Interviewer: The target is a DUF2695 domain-containing protein from Planctomycetota, or possibly one domain of it: MSDPKADARAKLGLSADQFKSLRAFLDGSSFKIKPVCDHSHTRTEEWAGRMGLDMEALVDVLKSMGGACDCKVLAQVTPDKFGW

The starting design is a 94-residue minibinder: SRRKRRKLIRLLERIRDEFKHLVKRLEELLGEKNRQIVGNAELEFDEFDRAYQYHKKNFDKDDEDEEDEERMMDLYKNAKKKIKKIEKILKKAQ

Predicted complex (target, then binder):
Amino acid sequence: MSDPKADARAKLGLSADQFKSLRAFLDGSSFKIKPVCDHSHTRTEEWAGRMGLDMEALVDVLKSMGGACDCKVLAQVTPDKFGW
Amino acid sequence: SRRKRRKLIRLLERIRDEFKHLVKRLEELLGEKNRQIVGNAELEFDEFDRAYQYHKKNFDKDDEDEEDEERMMDLYKNAKKKIKKIEKILKKAQ
């Protein structure tokens, strides 16, 4: 029962496609406009709201994985931690 | 040139209206059935609209800036790609 990557995926609560969407949004790659990080989770919360997800729960999980703000989510909460 | 930048702003405005319309149709058609698809399209439109509003607001403040013209054209091209993606989804959902 102790697969660290499966445990991380379960804790995150996102599908691989949702996670990829979040990272693309935070990265600004859709329109090649790099977002300015305000050292909060402003963009993560915007993404979660549009996806119909519990933004507070998502932010809490991301913080626990090293995602202290939008830019840290992108830098620290990486696909390899989930086997993706 | 100022004339070329004005033409680009009008081009972006037209594609903005088309993009917004298609996202609205996508929400009407898919709504709660596929929140991820609709939400992603809404986020992409919001990102485009922010960039469009920036260029529109700064139009009168700028002297000629070739990099700004290139950025506007790239914005247009990327918006067209997203519009085509939405059109394909709408076609499949009919």

What is the site like?

Designer: The target's helices contribute Asp17, Gln18, Ser21, Phe25, Arg43, Glu46, Trp47, Arg50 and Met51, and its loops add Ser30 through Ile33 and Gly52. Every structure and outcome here is predicted, not measured. The starting design has no reliable pose.

Interviewer: Does changing the binder's glutamate 47 to isoleucine, in helix 2, sacrifice binding strength?

Designer: Yes, predicted strength drops. Neither version docks convincingly, so contacts can't say why. The start remains the running best.

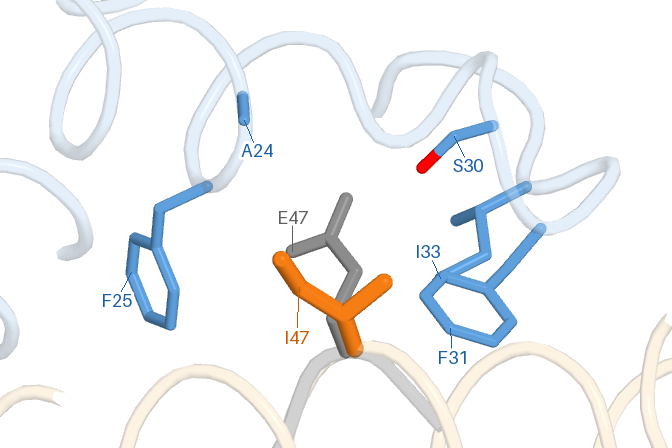
Glutamate 47 to isoleucine near target Phe25, Phe31 and Ile33, with the old side chain gray, the new one orange and target residues blue. Dashes in these pictures mark polar contacts in a single prediction; the text follows the consensus of the predictions, so the two can differ.

Interviewer: How does a variant with glycine 39 to histidine, glutamate 47 to threonine and arginine 50 to glutamine fare?

Designer: Worse, in the prediction. These helix 2 substitutions leave the pose unresolved, and none can be singled out.

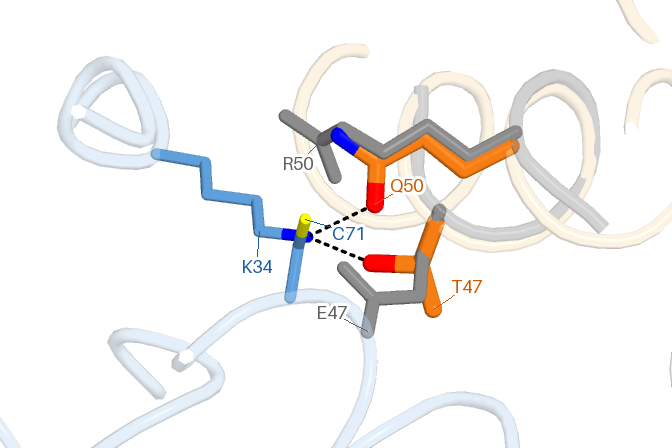
Glutamate 47 to threonine and arginine 50 to glutamine, with target Lys34 and Cys71.

Interviewer: What happens with leucine 43 to aspartate?

Designer: Predicted binding gets weaker. Helix 2 trades a hydrophobic side chain for a charge, but there is still no dependable interface to interpret.

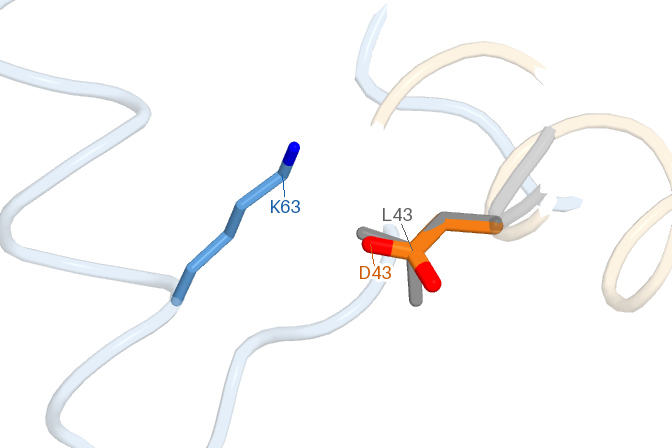
Leucine 43 to aspartate, with target Lys63.

Interviewer: Are arginine 35 to alanine, glutamine 36 to tyrosine, glutamate 47 to histidine and alanine 79 to methionine together an upgrade or a downgrade?

Designer: A predicted downgrade. Altering helices 2 and 3 this way leaves the placement uncertain and the cause unclear.

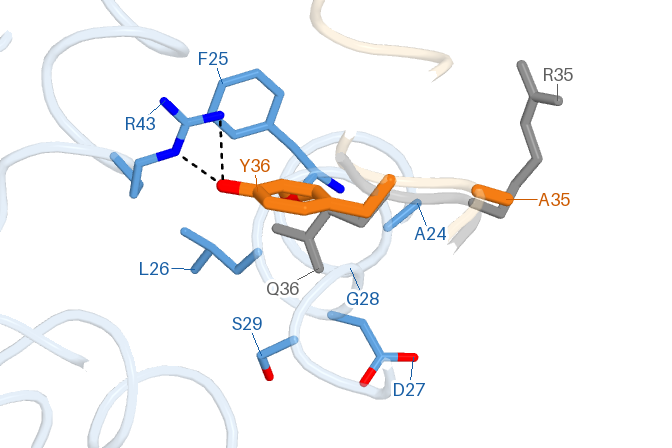
Glutamine 36 to tyrosine and arginine 35 to alanine, with target Phe25, Leu26 and Arg43.

Interviewer: Does alanine 51 to phenylalanine sacrifice strength?

Designer: No, predicted strength improves, and this becomes the running best. A credible pose appears, with the new helix 2 ring against target Phe31 and Ile33. It probably covers hydrophobic loop surface that alanine cannot reach.

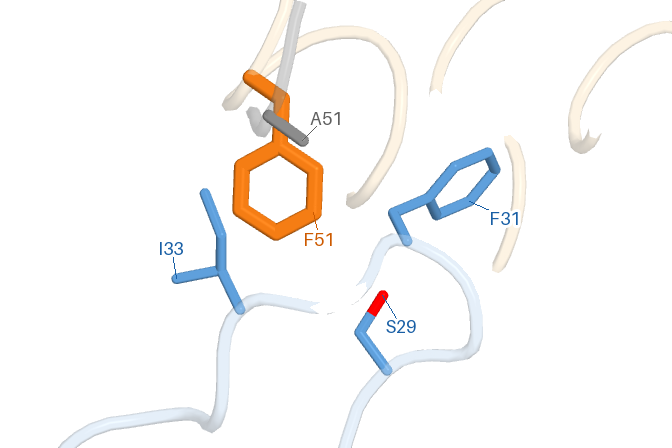
Alanine 51 to phenylalanine, with target Phe31 and Ile33.

Interviewer: How does glycine 39 to phenylalanine compare with that?

Designer: It is predicted to fare much worse. Gly39 grazes target Arg50 and Met51, and the variant has no clear pose. There may be no room for a ring.

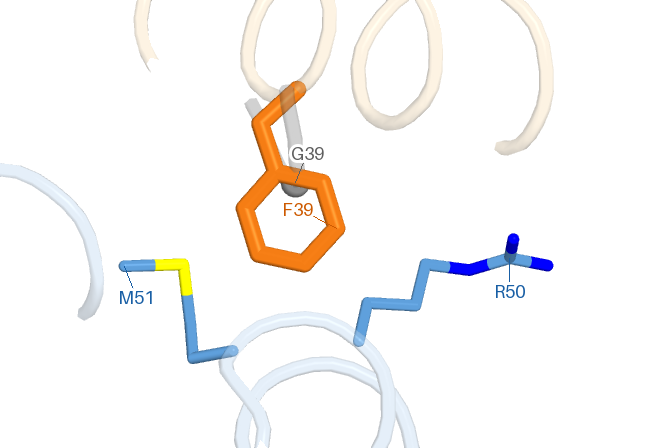
Glycine 39 to phenylalanine, with target Arg50 and Met51.

Interviewer: What if we go with arginine 35 to leucine?

Designer: Modelled binding weakens sharply, and the pose is lost. The binder's Arg35 hydrogen-bonds to the backbone of target Arg50 and rests against Met51. Leucine's side chain cannot donate that bond, which is the likely cost.

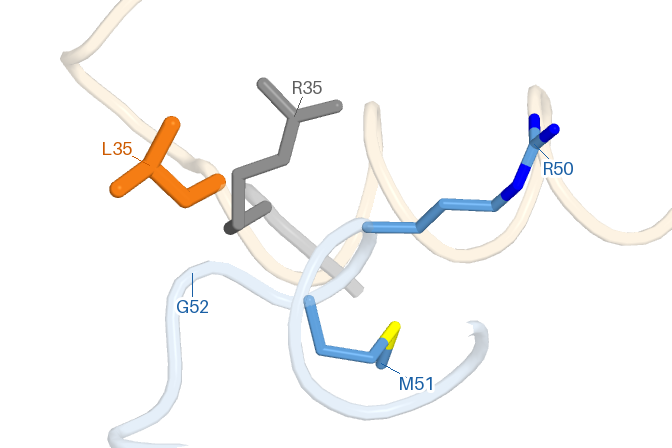
Arginine 35 to leucine, with target Arg50, Met51 and Gly52.

Interviewer: Is alanine 79 to glutamate an upgrade or a downgrade?

Designer: A large predicted downgrade. Ala79, in helix 3, brushes target Phe31, and with glutamate the docking becomes unreliable. A bigger, charged group probably sits badly beside that ring.

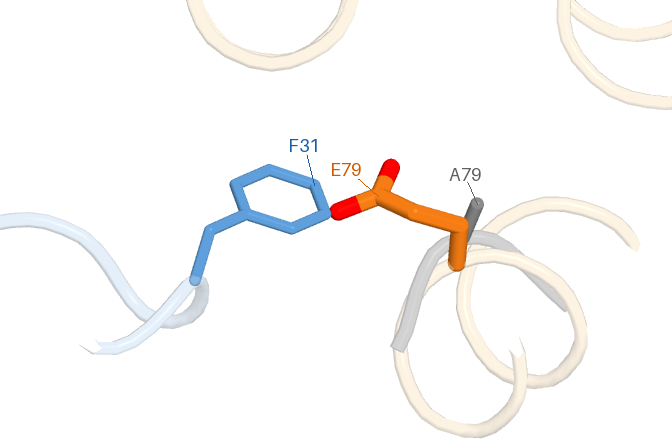
Alanine 79 to glutamate, with target Phe31.

Interviewer: Does glutamate 42 to lysine sacrifice strength?

Designer: Yes, computed strength falls. Glu42 lies against target Arg50 and forms a salt bridge with it. Lysine would turn attraction into repulsion, which may explain why no firm pose survives.

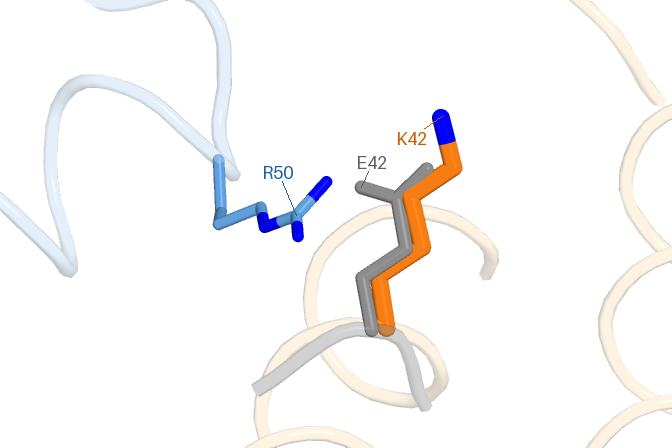
Glutamate 42 to lysine, with target Arg50.

Interviewer: How do phenylalanine 19 to tyrosine, arginine 35 to leucine and phenylalanine 48 to tyrosine fare together?

Designer: Far worse, by prediction, with no settled pose. Phe48 packs against target Phe31, while Phe19 in helix 1 only skims it. Leu35 is very damaging alone, so the added hydroxyls can't be judged.

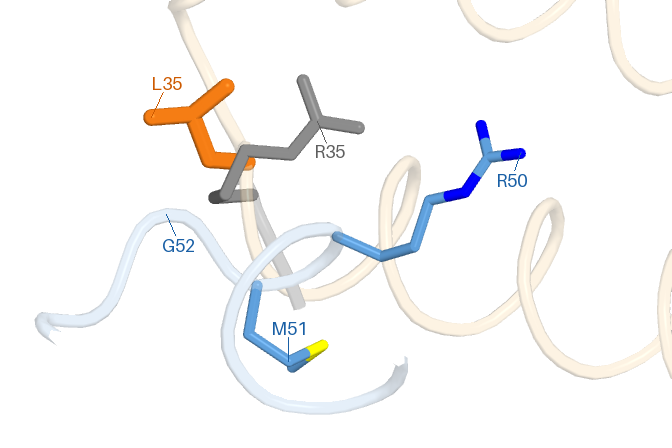
Arginine 35 to leucine, with target Arg50, Met51 and Gly52.

Interviewer: What happens with aspartate 46 to asparagine?

Designer: Predicted binding improves, so Asn46 joins Phe51 in the running best. Asp46 bridges to target Arg50 but sits close to the like-charged target Glu46. Neutral asparagine touches both lightly. Relieving the repulsion seems worth more than the salt bridge.

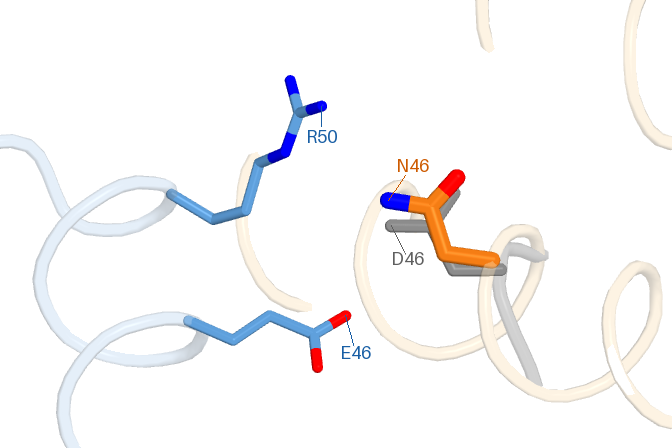
Aspartate 46 to asparagine, with target Glu46 and Arg50.

Interviewer: Upgrade or downgrade: leucine 43 to alanine, glutamate 44 to alanine, phenylalanine 51 to tryptophan and lysine 82 to leucine?

Designer: A steep predicted downgrade, leaving no trustworthy pose. Leu43 nestles against target Phe25, Glu46, Trp47 and Arg50, so alanine could leave a hollow. But Glu44 and Lys82 also give up hydrogen bonds to target Ser30, and tryptophan may crowd Phe31 and Ile33. The causes can't be separated.

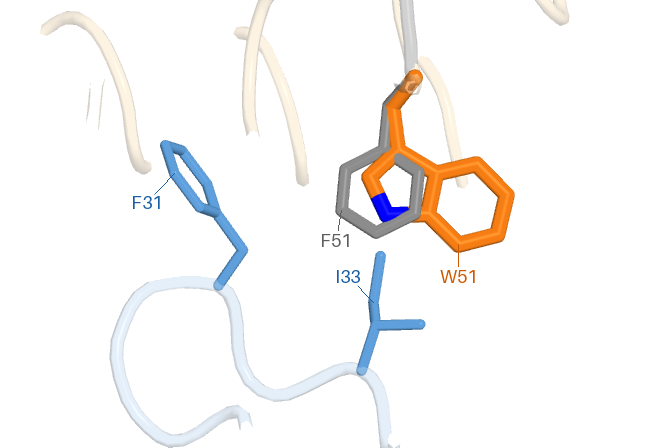
Phenylalanine 51 to tryptophan, with target Phe31 and Ile33.

Interviewer: Do lysine 7 to leucine, glutamate 44 to alanine and glutamate 47 to aspartate sacrifice strength?

Designer: No, predicted strength improves greatly, and all three enter the running best. Position 7 has no lasting target contact either way. Ala44 loses glutamate's bond to target Ser30, lightly touching it and Phe31. Asp47 keeps the Phe31 packing and the salt bridge to target Arg43.

Elsewhere, binder Asn40 gains a hydrogen bond to Ser21, and Lys82 gains one to Ser30 while leaving Phe31. Shorter side chains may let helix 2 seat better, though no substitution is isolated.

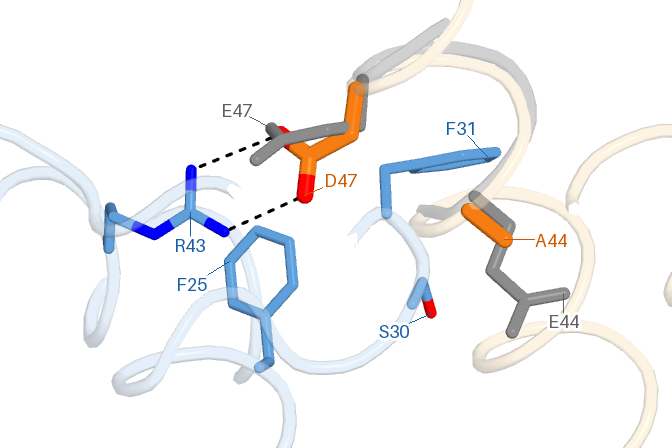
Glutamate 47 to aspartate and glutamate 44 to alanine, with target Ser30, Phe31 and Arg43.

Interviewer: How does a variant with alanine 44 to serine, phenylalanine 48 to aspartate, phenylalanine 51 to methionine and alanine 79 to valine fare?

Designer: Much worse, the prediction says, and its placement is uncertain. All four positions touch target Phe31. Removing two rings and adding a charge plausibly spoils that hydrophobic cluster, but individual effects are unknown.

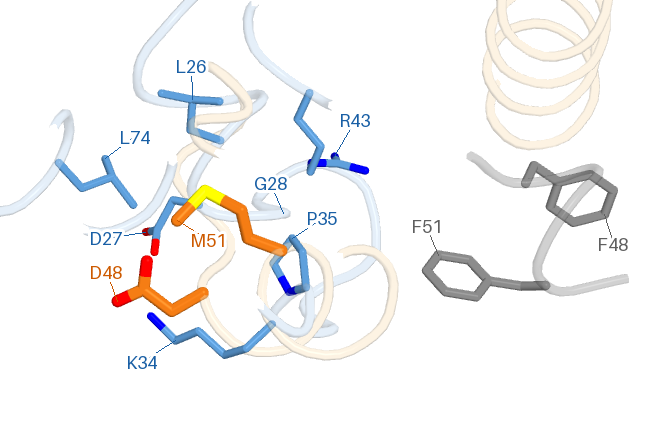
Phenylalanine 51 to methionine and phenylalanine 48 to aspartate, with target Leu26, Lys34 and Arg43.

Interviewer: What happens with glutamate 13 to lysine, phenylalanine 19 to leucine, glutamine 36 to leucine and asparagine 58 to alanine?

Designer: Modelled binding improves, and the running best takes all four. Leu36 gives up glutamine's hydrogen bond to the backbone of target Asp17 but packs against Asp17, Gln18 and Met51. Position 19 loses its faint touch on Phe31, while 13 and 58 have no steady contact. Binder Ala44 now packs against Phe31, and Lys82 loses its Ser30 bond. Closer nonpolar packing may help, but the credit belongs to the set.

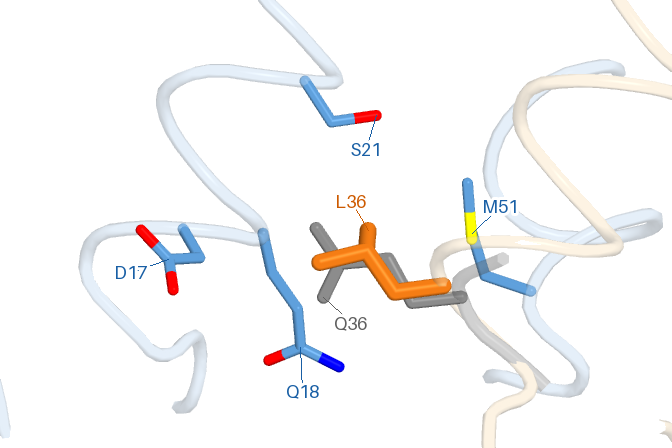
Glutamine 36 to leucine, with target Asp17, Gln18 and Met51.

Interviewer: Are leucine 36 to phenylalanine, glutamate 42 to aspartate and leucine 43 to arginine an upgrade or a downgrade?

Designer: A major predicted downgrade, with no convincing pose. Arginine would push a positive charge into Leu43's seat beside target Phe25, Trp47 and Arg50. Aspartate may fall short of Arg50, and phenylalanine may be too bulky beside Met51. Any of these could contribute.

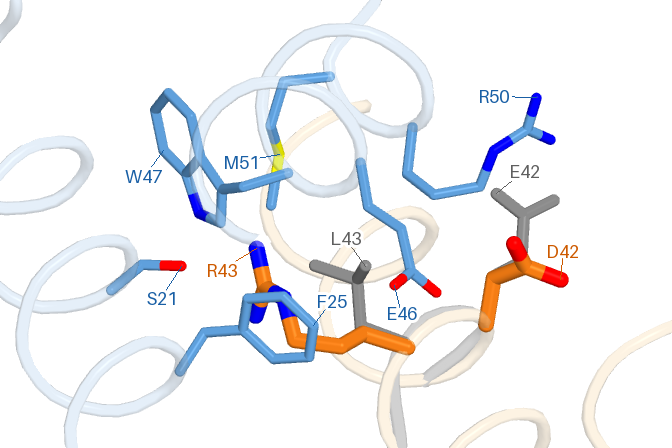
Leucine 43 to arginine and glutamate 42 to aspartate, with target Phe25, Trp47 and Arg50.

Interviewer: Which design is best overall?

Designer: The one carrying Leu7, Lys13, Leu19, Leu36, Ala44, Asn46, Asp47, Phe51 and Ala58. It has a confident modelled interface and is predicted to bind far better than the start: SRRKRRLLIRLLKRIRDELKHLVKRLEELLGEKNRLIVGNAELAFNDFDRFYQYHKKAFDKDDEDEEDEERMMDLYKNAKKKIKKIEKILKKAQ

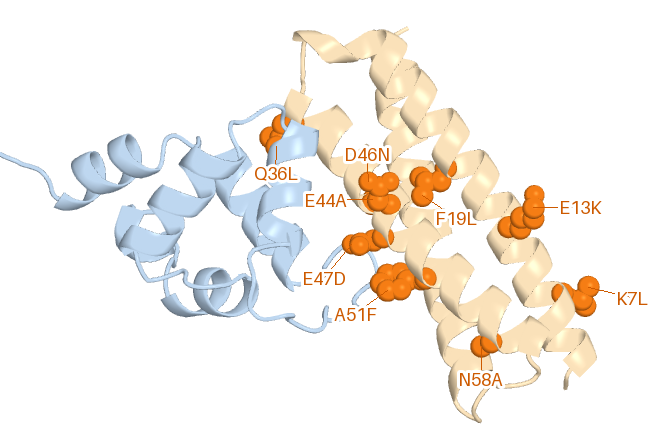
The final complex, with the target pale blue, the binder pale orange and side chains that differ from the start as orange spheres.

Interviewer: What does this target want from a binder?

Designer: The predictions favor a largely nonpolar cradle for target Phe31: binder Ala44, Phe48 and Phe51 from helix 2, with Leu75 and Asn78 from helix 3 and Lys82 alongside at Ser30. Leucines suit position 43, against target Phe25 and Trp47, and position 36, against Met51.

Around these, they favor matched polar groups. Binder Glu42, Asp47 and Arg50 pair with target Arg50, Arg43 and Glu46, respectively. Binder Arg35 hydrogen-bonds to the target's Arg50 backbone, Asn40 to Ser21, and neutral Asn46 to Glu46.

They disfavor a bulky ring at binder position 39, leucine at 35, a positive charge at 42 and acids at 46 or 79. Less certainly, they discourage shrinking or charging Leu43, or replacing the phenylalanines at 48 and 51.